Designing a helical minibinder against a deazaflavin-dependent nitroreductase

The most distinctive residue of this site is an arginine. It stands on a helical surface of the target that is otherwise rich in leucine, valine, proline and tryptophan, so a binder must cover greasy ground and also satisfy a positive charge. The target is a deazaflavin-dependent nitroreductase from Actinomycetota, and the sequence used may be one domain of it. Everything below, poses and outcomes alike, was computed by a structure prediction model; no assay measured any of it.

Target sequence: MPIPPQSLVADNVAKRGIGKFAFTPVGQWLLRNLSPRVDPPLIRLTHGRVSSIGPWPRFLLLTHTGAKSGIERVTPLLYFTDGDRVILVASNYGGSRHPSWYHNVKANPTVRLYGKGIDGEFRGEELTGADRDRLWTTAKEWLPGYETYDAWSGDRRIPLLGFTAVD

Starting binder, a minibinder of 69 residues: SQEAAVERLTDKYRETIREGLEHARRQRAAASGGESSEEAEAEERRFVDGSALMFRRFLEGTLRALAEQ

Predicted starting complex, target first:
Amino acid sequence: MPIPPQSLVADNVAKRGIGKFAFTPVGQWLLRNLSPRVDPPLIRLTHGRVSSIGPWPRFLLLTHTGAKSGIERVTPLLYFTDGDRVILVASNYGGSRHPSWYHNVKANPTVRLYGKGIDGEFRGEELTGADRDRLWTTAKEWLPGYETYDAWSGDRRIPLLGFTAVD
Amino acid sequence: SQEAAVERLTDKYRETIREGLEHARRQRAAASGGESSEEAEAEERRFVDGSALMFRRFLEGTLRALAEQ
């Protein structure tokens, strides 16, 4: 399944403004509280074209299974692409702990992704070594606020996961 | 219906923006001793209402464009 490419390059003033606002305390609060409430139905209704932040950057819905509970959960997440892989960053807004979806994917790596041009099963794998470092450097170049998350997360290295379509 | 979905989403958006502004106001009050004014509260209401209207207009426009494809 071909994956429509997405980079996080802010190539106009509106995108740069969104990026700067997202990393303010108010912006962070809105991402933590607005996205989980609004984005699942919004992304489905618009077929992945818009999220609560607008048409850019694109978000997708990750459907993952609770590692202990077995309950399916849907988490809206910012993504970018690397070839035929969807890349998700387990930043947890710079928190000191990995987000629950990271643990759930590690336990049950076959997930569903839904977004613009993305609808199906994917297998998630944590990226390591030079591959991870290259993509993390790219992500920070695109969104300098990831450097802020890196600093806020303390000793926790922020995981990056790559997702490829399951045939 | 699509109209009902638009209304529900707009309401969720509005309430979340309102909660965010209230949260920020409580944090400022804790730091500065509880200062607030009638004009500041009116401005917040206008911001909440304006933000919700912009969200609804954007959503309606997006859905209209999708229907034309």
């Amino acid at each position: 399944m071909p994956i429509p490419p997405q980079s996080l390059v802010a190539d106009n003033v509106a995108k740069r403004g969104i990026g700067k606002f997202a990393f303010t305390p108010v912006g962070q609060w809105l991402l933590r509280n607005l996205s989980p409430r609004v984005d699942p139905p919004l992304i489905r209704l618009t077929h992945g074209r818009v999220s609560s932040i607008g048409p850019w950057p694109r978000f997708l819905l990750l459907t993952h299974t609770g590692a202990k509970s077995g309950i399916e959960r849907v988490t809206p997440l910012l993504y970018f692409t690397d070839g035929d892989r969807v890349i998700l960053v387990a930043s947890n807004y710079g928190g000191s702990r990995h987000p629950s979806w990271y643990h759930n994917v590690k336990a049950n790596p076959t997930v569903r992704l839904y977004g613009k041009g993305i609808d199906g099963e994917f297998r998630g794998e944590e990226l390591t070594g030079a591959d991870r470092d290259r993509l993390w450097t790219t992500a920070k170049e695109w969104l300098p606020g990831y450097e802020t998350y890196d600093a806020w997360s303390g000793d926790r290295r922020i995981p990056l996961l790559g997702f490829t379509a399951v045939d | 219906s699509q109209e009902a979905a638009v209304e529900r989403l707009t309401d969720k958006y509005r309430e979340t923006i309102r909660e965010g502004l209230e949260h920020a106001r409580r944090q400022r009050a804790a730091a500065s001793g509880g200062e607030s004014s009638e004009e500041a509260e009116a401005e917040e209401r206008r911001f909440v209402d304006g933000s919700a209207l912009m969200f609804r207009r954007f959503l309606e426009g997006t859905l209209r464009a999708l229907a034309e494809q």

The arginine is the target's Arg37. In the starting model, two binder helices lay against the site. On helix 1, Leu9, Tyr13, Thr16 and His23 met target residues between Trp29 and Leu42, while Glu19 formed a salt bridge with Arg37. On helix 2, Phe55, Phe58, Leu59, Thr62, Leu63 and Leu66 covered the stretch from Val38 to Val50. Each trial altered the best design so far, called the baseline.

Trial 1 made two substitutions in the binder, Lys12 to Ile on helix 1 and Leu59 to Ala on helix 2. Lys12 had only grazed the target's Arg37, Val38 and Pro41, whereas Leu59 had rested on the target's Leu45. The binder with both substitutions should, by prediction, bind the target far less avidly than the baseline, which was kept. The model gave no pose clear enough to show new contacts. Alanine's smaller nonpolar surface may have left Leu45 poorly covered, but the two changes were not separated.

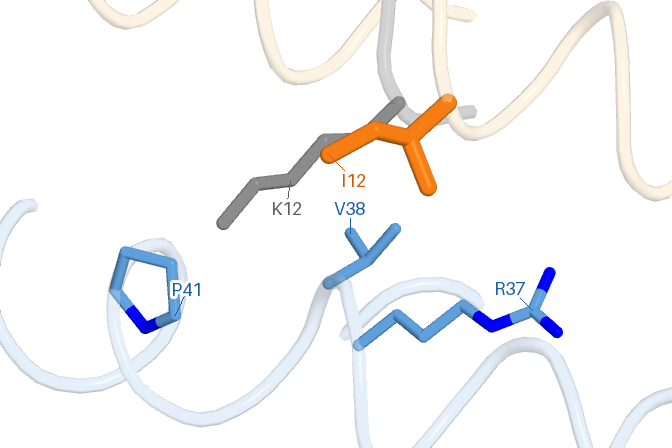
Close-up of Lys12 to Ile, with the old side chain in gray, the new one in orange and the target's Arg37, Val38 and Pro41 in blue. In every panel, a dashed line is a polar contact in that particular model; only those that persist from model to model count as bonds in the text.

Trial 2 combined Leu9 to Ala with Thr16 to Pro, both on helix 1. Leu9 had covered the target's Val38, Pro41 and Leu42, and Thr16 had sat against its Trp29, Asn33 and Leu34. Relative to the baseline, the pair made the predicted interaction with the target much weaker, and the baseline stood. No reliable contacts could be read. Proline tends to disrupt a helix, which may have mattered here, as may the loss of leucine's bulk.

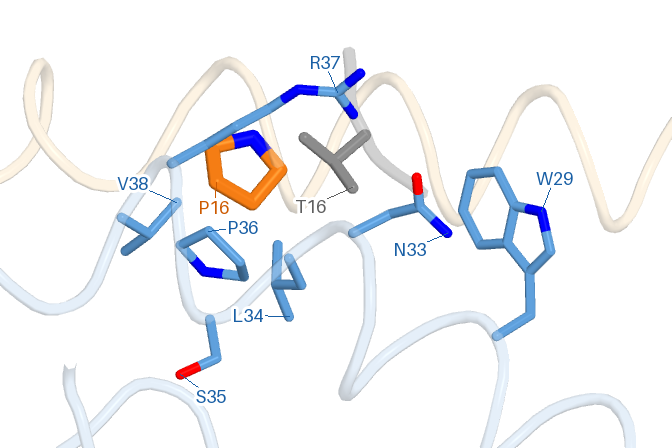
Close-up of Thr16 to Pro, laid onto the earlier design's pose, with the target's Trp29, Asn33, Leu34 and Arg37 among the residues drawn.

Trial 3 changed one residue, Gln69 to Tyr, in the loop at the binder's C-terminal end. Gln69 had made only a light touch on the target's Arg49. The substitution appeared, in the prediction, to impair binding to the target, so the baseline was unchanged. The new tyrosine had no dependable placement, and the contacts do not explain the loss.

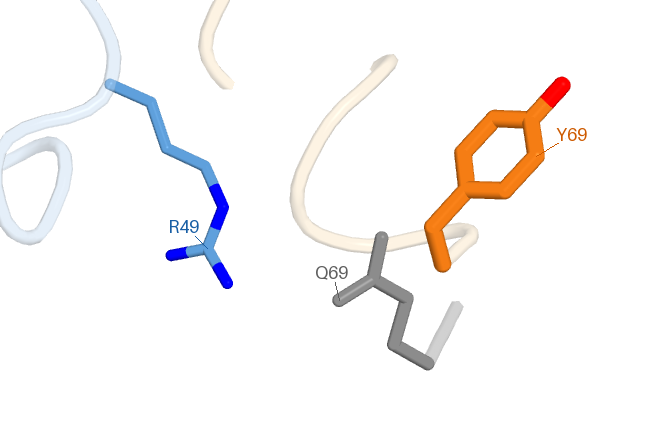
Close-up of Gln69 to Tyr beside the target's Arg49.

Trial 4 returned to that loop position with Gln69 to Gly and added Phe58 to Tyr on helix 2. Phe58 had lain on the target's Val50; Gln69 had brushed Arg49. Predicted binding of the target after these substitutions remained comparable, and the baseline was retained. Tyr58 still lay on Val50, while Gly69 had no steady contact. Tyrosine probably served much as phenylalanine did because it keeps the aromatic ring.

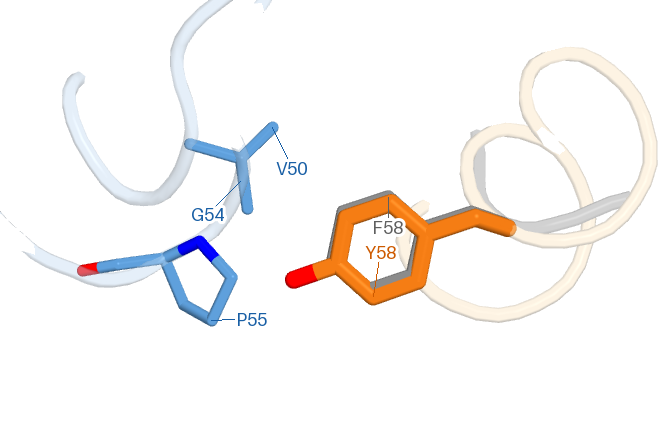
Close-up of Phe58 to Tyr, with the target's Val50, Gly54 and Pro55.

Trial 5 paired Leu9 to Ile with Lys12 to Tyr on helix 1. Leu9 had covered the target's Val38, Pro41 and Leu42, and Lys12 had skimmed Arg37, Val38 and Pro41. The binder with both substitutions should, by prediction, bind the target about as avidly as the baseline, which stayed in place. Ile9 kept Pro41 and Leu42 but not Val38, while Tyr12 settled on Arg37 and Pro41. On helix 2, Phe58 lost Val50 and Thr62 lost Thr46. The new tyrosine contacts may have offset those losses.

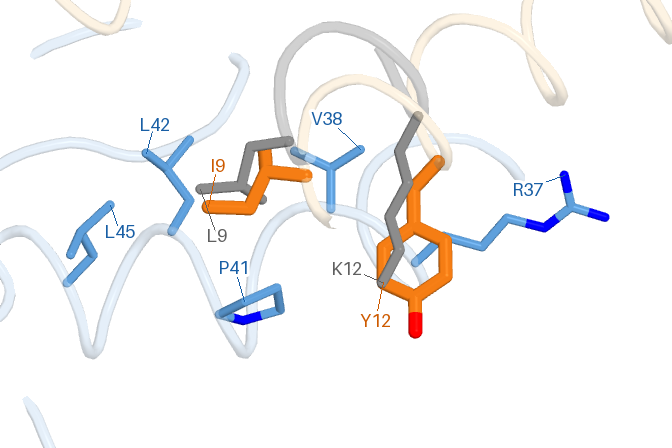
Close-up of Leu9 to Ile and Lys12 to Tyr, with the target's Arg37, Val38, Pro41 and Leu42 among the residues drawn.

Trial 6 put Leu9 to Gly together with Phe58 to Glu, one substitution on each helix. The old residues had covered Val38, Pro41 and Leu42 of the target in the first case and Val50 in the second. Relative to the baseline, the pair made the predicted interaction with the target much weaker, and neither was carried forward. The new contacts were too uncertain to describe. Glycine offers no side chain to cover the nonpolar patch, a plausible part of the loss, though glutamate's share is unknown.

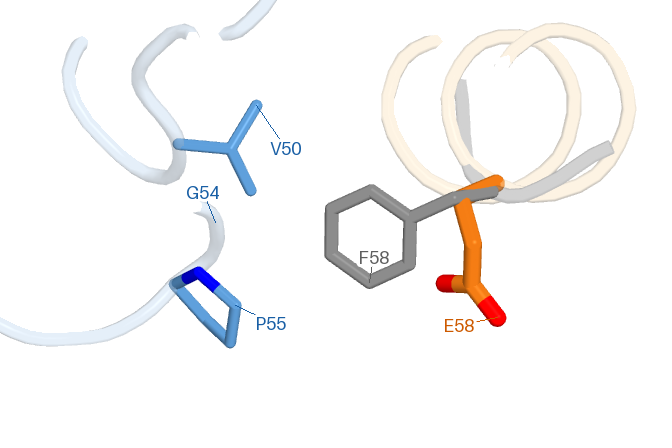
Close-up of Phe58 to Glu, laid onto the earlier design's pose, with the target's Val50, Gly54 and Pro55.

Trial 7 tested Tyr13 to Met alone. Tyr13, in the middle of helix 1, had rested on the target's Leu34. The substitution appeared, in the prediction, to impair binding to the target severely, and the baseline remained. Met13 could not be placed with confidence. Because nothing else changed, the loss belongs to this position; methionine is nonpolar but lacks tyrosine's aromatic ring and hydroxyl, either of which may have been needed.

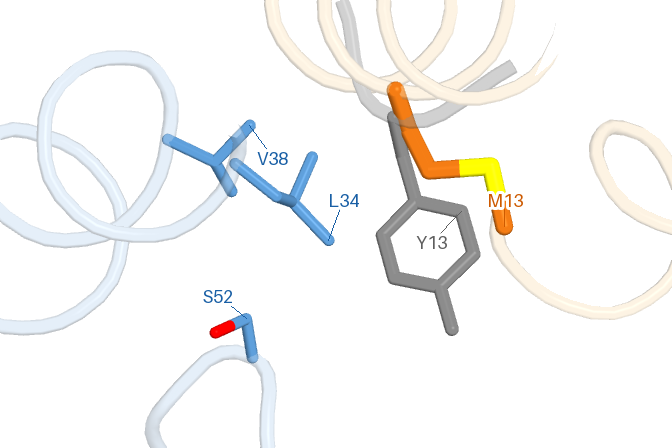
Close-up of Tyr13 to Met, with the target's Leu34, Val38 and Ser52.

Trial 8 joined Thr16 to Met on helix 1 with Thr62 to Val on helix 2. Thr16 had touched the target's Trp29, Asn33 and Leu34, and Thr62 its Thr46 and Val50. Predicted binding of the target after the two substitutions deteriorated badly, leaving the baseline as it was. No trustworthy new contacts emerged. Both changes removed a hydroxyl, and methionine is also larger than threonine; either feature could have contributed.

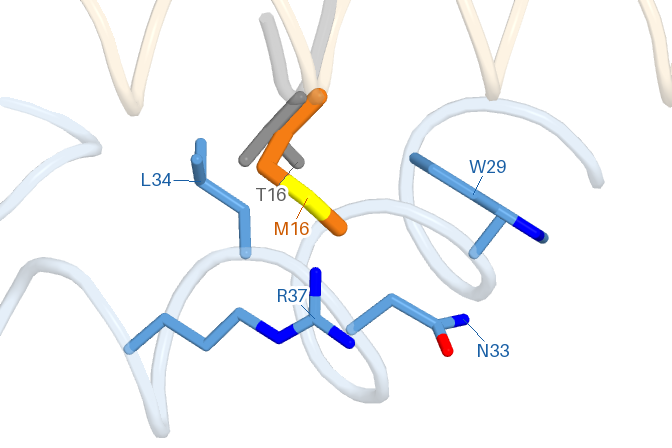
Close-up of Thr16 to Met, with the target's Trp29, Asn33, Leu34 and Arg37.

Trial 9 made Leu9 to Tyr on helix 1 and Leu66 to Val on helix 2. Leu9 had covered the target's Val38, Pro41 and Leu42; Leu66 had sat against Thr46 and Arg49. The binder with both substitutions should, by prediction, bind the target far less avidly than the baseline, which was kept. The altered side chains had no settled positions. Tyrosine may be too large for the space leucine filled, but valine's shorter side chain is an equally open suspect.

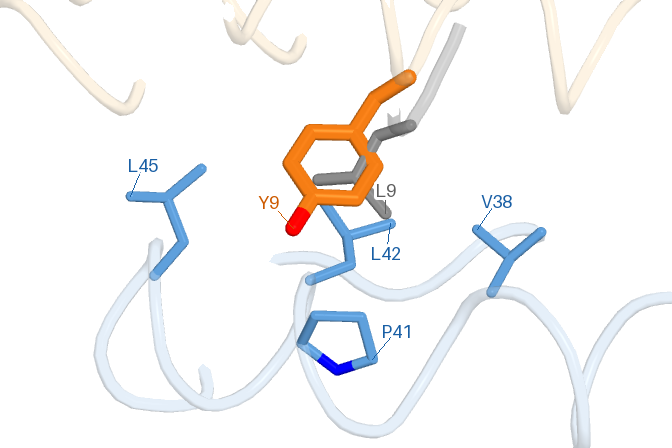
Close-up of Leu9 to Tyr, with the target's Val38, Pro41, Leu42 and Leu45.

Trial 10 replaced two neighbors on helix 1, Lys12 to Gly and Tyr13 to Val. Lys12 had grazed the target's Arg37, Val38 and Pro41, and Tyr13 had rested on Leu34. Relative to the baseline, the pair made the predicted interaction with the target much weaker, so the baseline held. No contacts could be assigned. Valine again removed the aromatic ring at position 13, and glycine tends to loosen a helix; the trial cannot divide the blame.

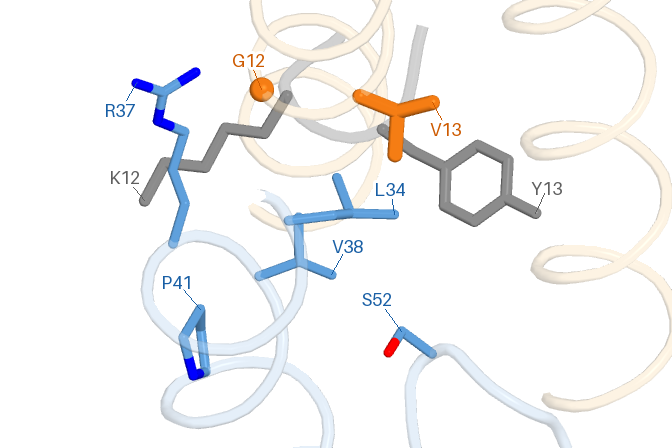
Close-up of Tyr13 to Val and Lys12 to Gly, with the target's Leu34, Arg37, Val38 and Pro41 among the residues drawn.

Trial 11 moved along helix 1 to His23 to Phe and Ala24 to Gly. His23 had lain on the target's Trp29, while Ala24 had made no steady contact. The two substitutions together appeared, in the prediction, to improve binding to the target, and both entered the baseline. Phe23 still lay on Trp29, and the binder's Glu19 now touched that tryptophan too. Phenylalanine is less polar than histidine and probably suits Trp29 better, though glycine's part was not isolated.

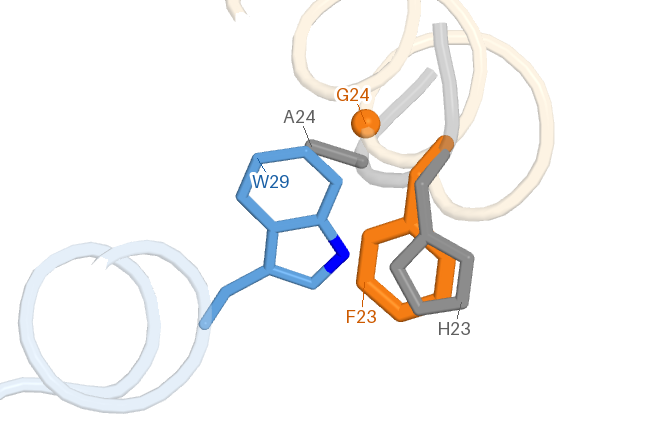
Close-up of His23 to Phe and Ala24 to Gly beside the target's Trp29.

Trial 12 made Lys12 to Arg on helix 1 and Arg45 to Glu on helix 2. In the new baseline, Lys12 had touched the target's Arg37 and Val38 lightly, and Arg45 had no steady contact. Predicted binding of the target after these substitutions improved, and both were carried forward. The side chain of Arg12 formed a hydrogen bond to the backbone of Arg37; Glu45 remained without a steady contact. That hydrogen bond is the likelier source of the gain, but the pair was not separated.

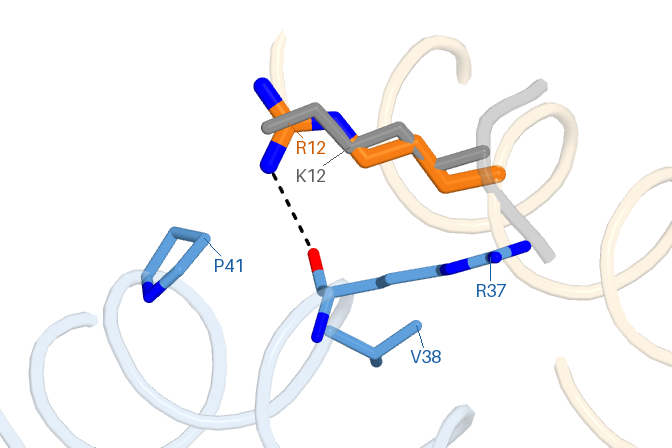
Close-up of Lys12 to Arg, with the target's Arg37, Val38 and Pro41.

Trial 13 tried Arg12 to Trp with Phe55 to Val. Arg12 had its hydrogen bond to the backbone of the target's Arg37, and Phe55, on helix 2, had covered Val38 and Leu42. The binder with both substitutions should, by prediction, bind the target far less avidly than the baseline, which stayed. No clear contacts replaced the old ones. Valine offers less nonpolar surface than phenylalanine, and tryptophan cannot carry arginine's charge; both may have hurt.

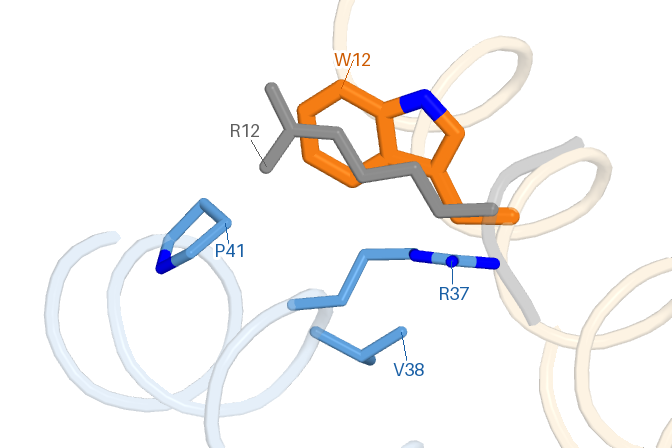
Close-up of Arg12 to Trp, with the target's Arg37, Val38 and Pro41.

Trial 14 set Arg12 back to Lys and changed Glu19 to Asp, both on helix 1. Arg12 had held the backbone of the target's Arg37, while Glu19 had touched Trp29 and formed a salt bridge with Arg37. Relative to the baseline, the pair made the predicted interaction with the target weaker, and the baseline was unchanged. Lys12 only grazed Arg37 and Val38, whereas Asp19 kept both of glutamate's contacts. The missing hydrogen bond is the more visible explanation.

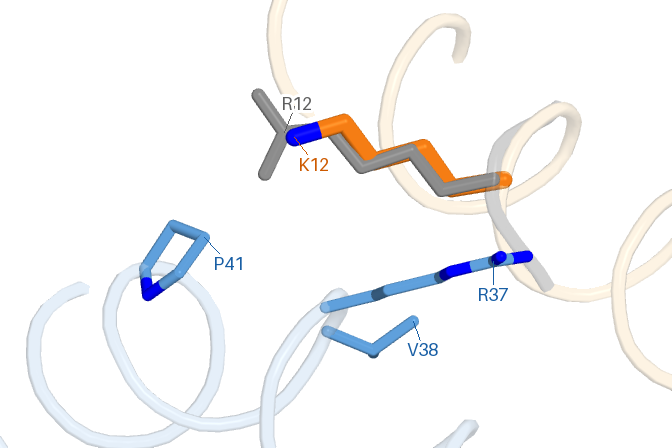
Close-up of Arg12 to Lys, with the target's Arg37, Val38 and Pro41.

Trial 15 combined Gly24 to Met on helix 1 with Arg64 to Glu on helix 2. Gly24 had come just within reach of the target's Val26, and Arg64 had no steady contact. The two substitutions appeared, in the prediction, to impair binding to the target severely, so neither was adopted. Met24 did gain a firmer contact with Val26, and Glu64 still touched nothing steadily. The contacts therefore do not explain the result.

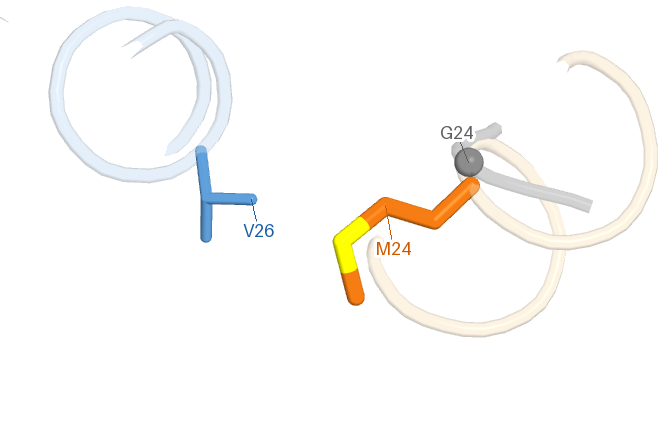
Close-up of Gly24 to Met beside the target's Val26.

Trial 16 changed Leu63 to Phe alone. Leu63, on helix 2, had covered the target's Leu45. Predicted binding of the target after this substitution deteriorated, and the baseline remained. Phe63 still lay on Leu45, but other binder residues lost ground: Thr16 lost Arg37, Phe58 lost Pro55 and Thr62 lost Thr46. The bulkier ring may have disturbed the fit around it.

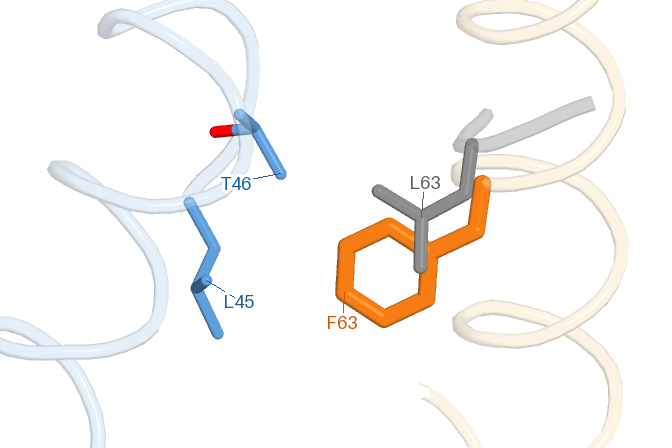
Close-up of Leu63 to Phe, with the target's Leu45 and Thr46.

Trial 17 changed Phe58 to Arg alone. In the current baseline, Phe58 had lain on the target's Val50, Gly54 and Pro55. The binder with this substitution should, by prediction, bind the target more avidly than the baseline, and it became the new one. Arg58 kept all three contacts, while Thr62 gained Arg49 and Leu66 gained His47. Arginine's long side chain can cover nonpolar neighbors while its charged end stays in water, which may suit this loop.

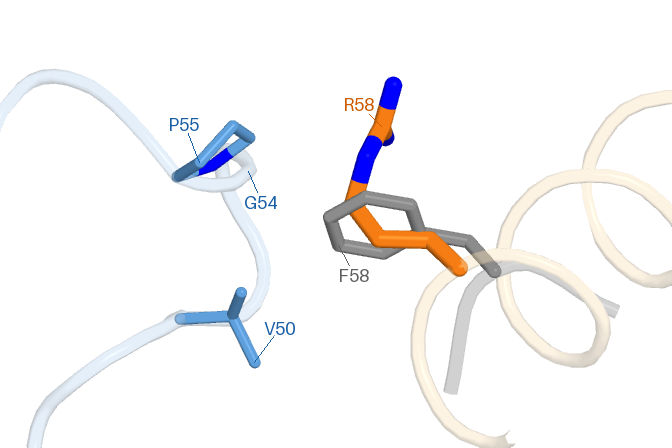
Close-up of Phe58 to Arg, with the target's Val50, Gly54 and Pro55.

Trial 18 paired Arg58 to Ile with Leu66 to Tyr, both on helix 2. Arg58 had covered the target's Val50, Gly54 and Pro55, and Leu66 its Thr46, His47 and Arg49. Relative to the baseline, the pair made the predicted interaction with the target much weaker, and the baseline stood. Ile58 kept only Val50, Tyr66 lost Thr46, and Thr16 lost Arg37. Isoleucine's shorter reach may account for the contacts lost at position 58, but not necessarily for the whole decline.

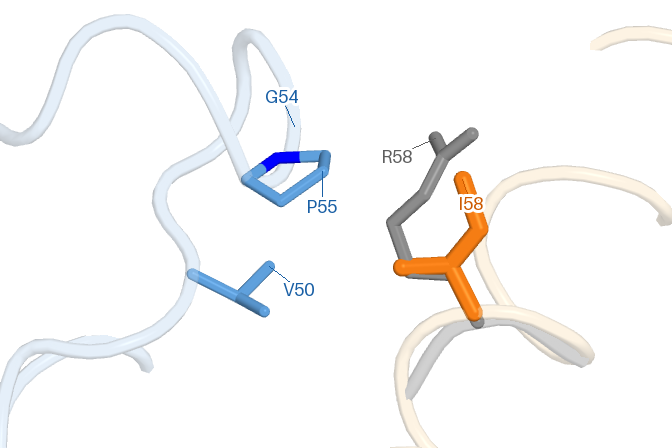
Close-up of Arg58 to Ile, with the target's Val50, Gly54 and Pro55.

The overall best was therefore the design from trial 17, carrying His23 to Phe, Ala24 to Gly, Lys12 to Arg, Arg45 to Glu and Phe58 to Arg. It was predicted to bind far better than the starting design, with a confidently modelled interface.

Final binder sequence: SQEAAVERLTDRYRETIREGLEFGRRQRAAASGGESSEEAEAEEERFVDGSALMFRRRLEGTLRALAEQ

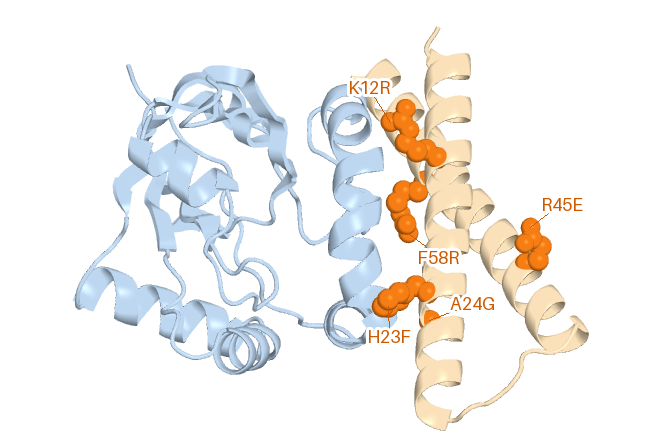
The whole final complex, with the target in pale blue, the binder in pale orange and the side chains that differ from the start as orange spheres.

What does this target want from a binder? The predictions favor two helices that cover its nonpolar surface and answer Arg37 with polar groups. On helix 1, position 9 called for a branched nonpolar side chain: leucine served, and isoleucine held level in company, while alanine, glycine and tyrosine each appeared in a much weaker pair. Position 12 favored arginine, which reached the backbone of Arg37, although every test there was shared with another substitution. Tyr13 should be kept, since methionine alone was severely damaging. Thr16 is best left as it is, though neither replacement was tested alone. An acid at position 19 pairs with Arg37, and an aromatic residue at 23 suits Trp29.

On helix 2, Phe55, Leu59, Leu63 and Leu66 supply the nonpolar cover over Val38, Leu42, Leu45 and the start of the neighboring loop. Of these, only Leu63 was tested alone, and phenylalanine there was worse. Thr62 also belongs to this contact surface, but its one replacement came in a pair. Position 58 favored a long arginine over phenylalanine, a result that stands on its own. The predictions advise against tyrosine at position 69, and they give reason for caution with proline or glycine within helix 1, with trimming the large nonpolar residues, and with judging a substitution by its own new contact alone, as Met24 showed.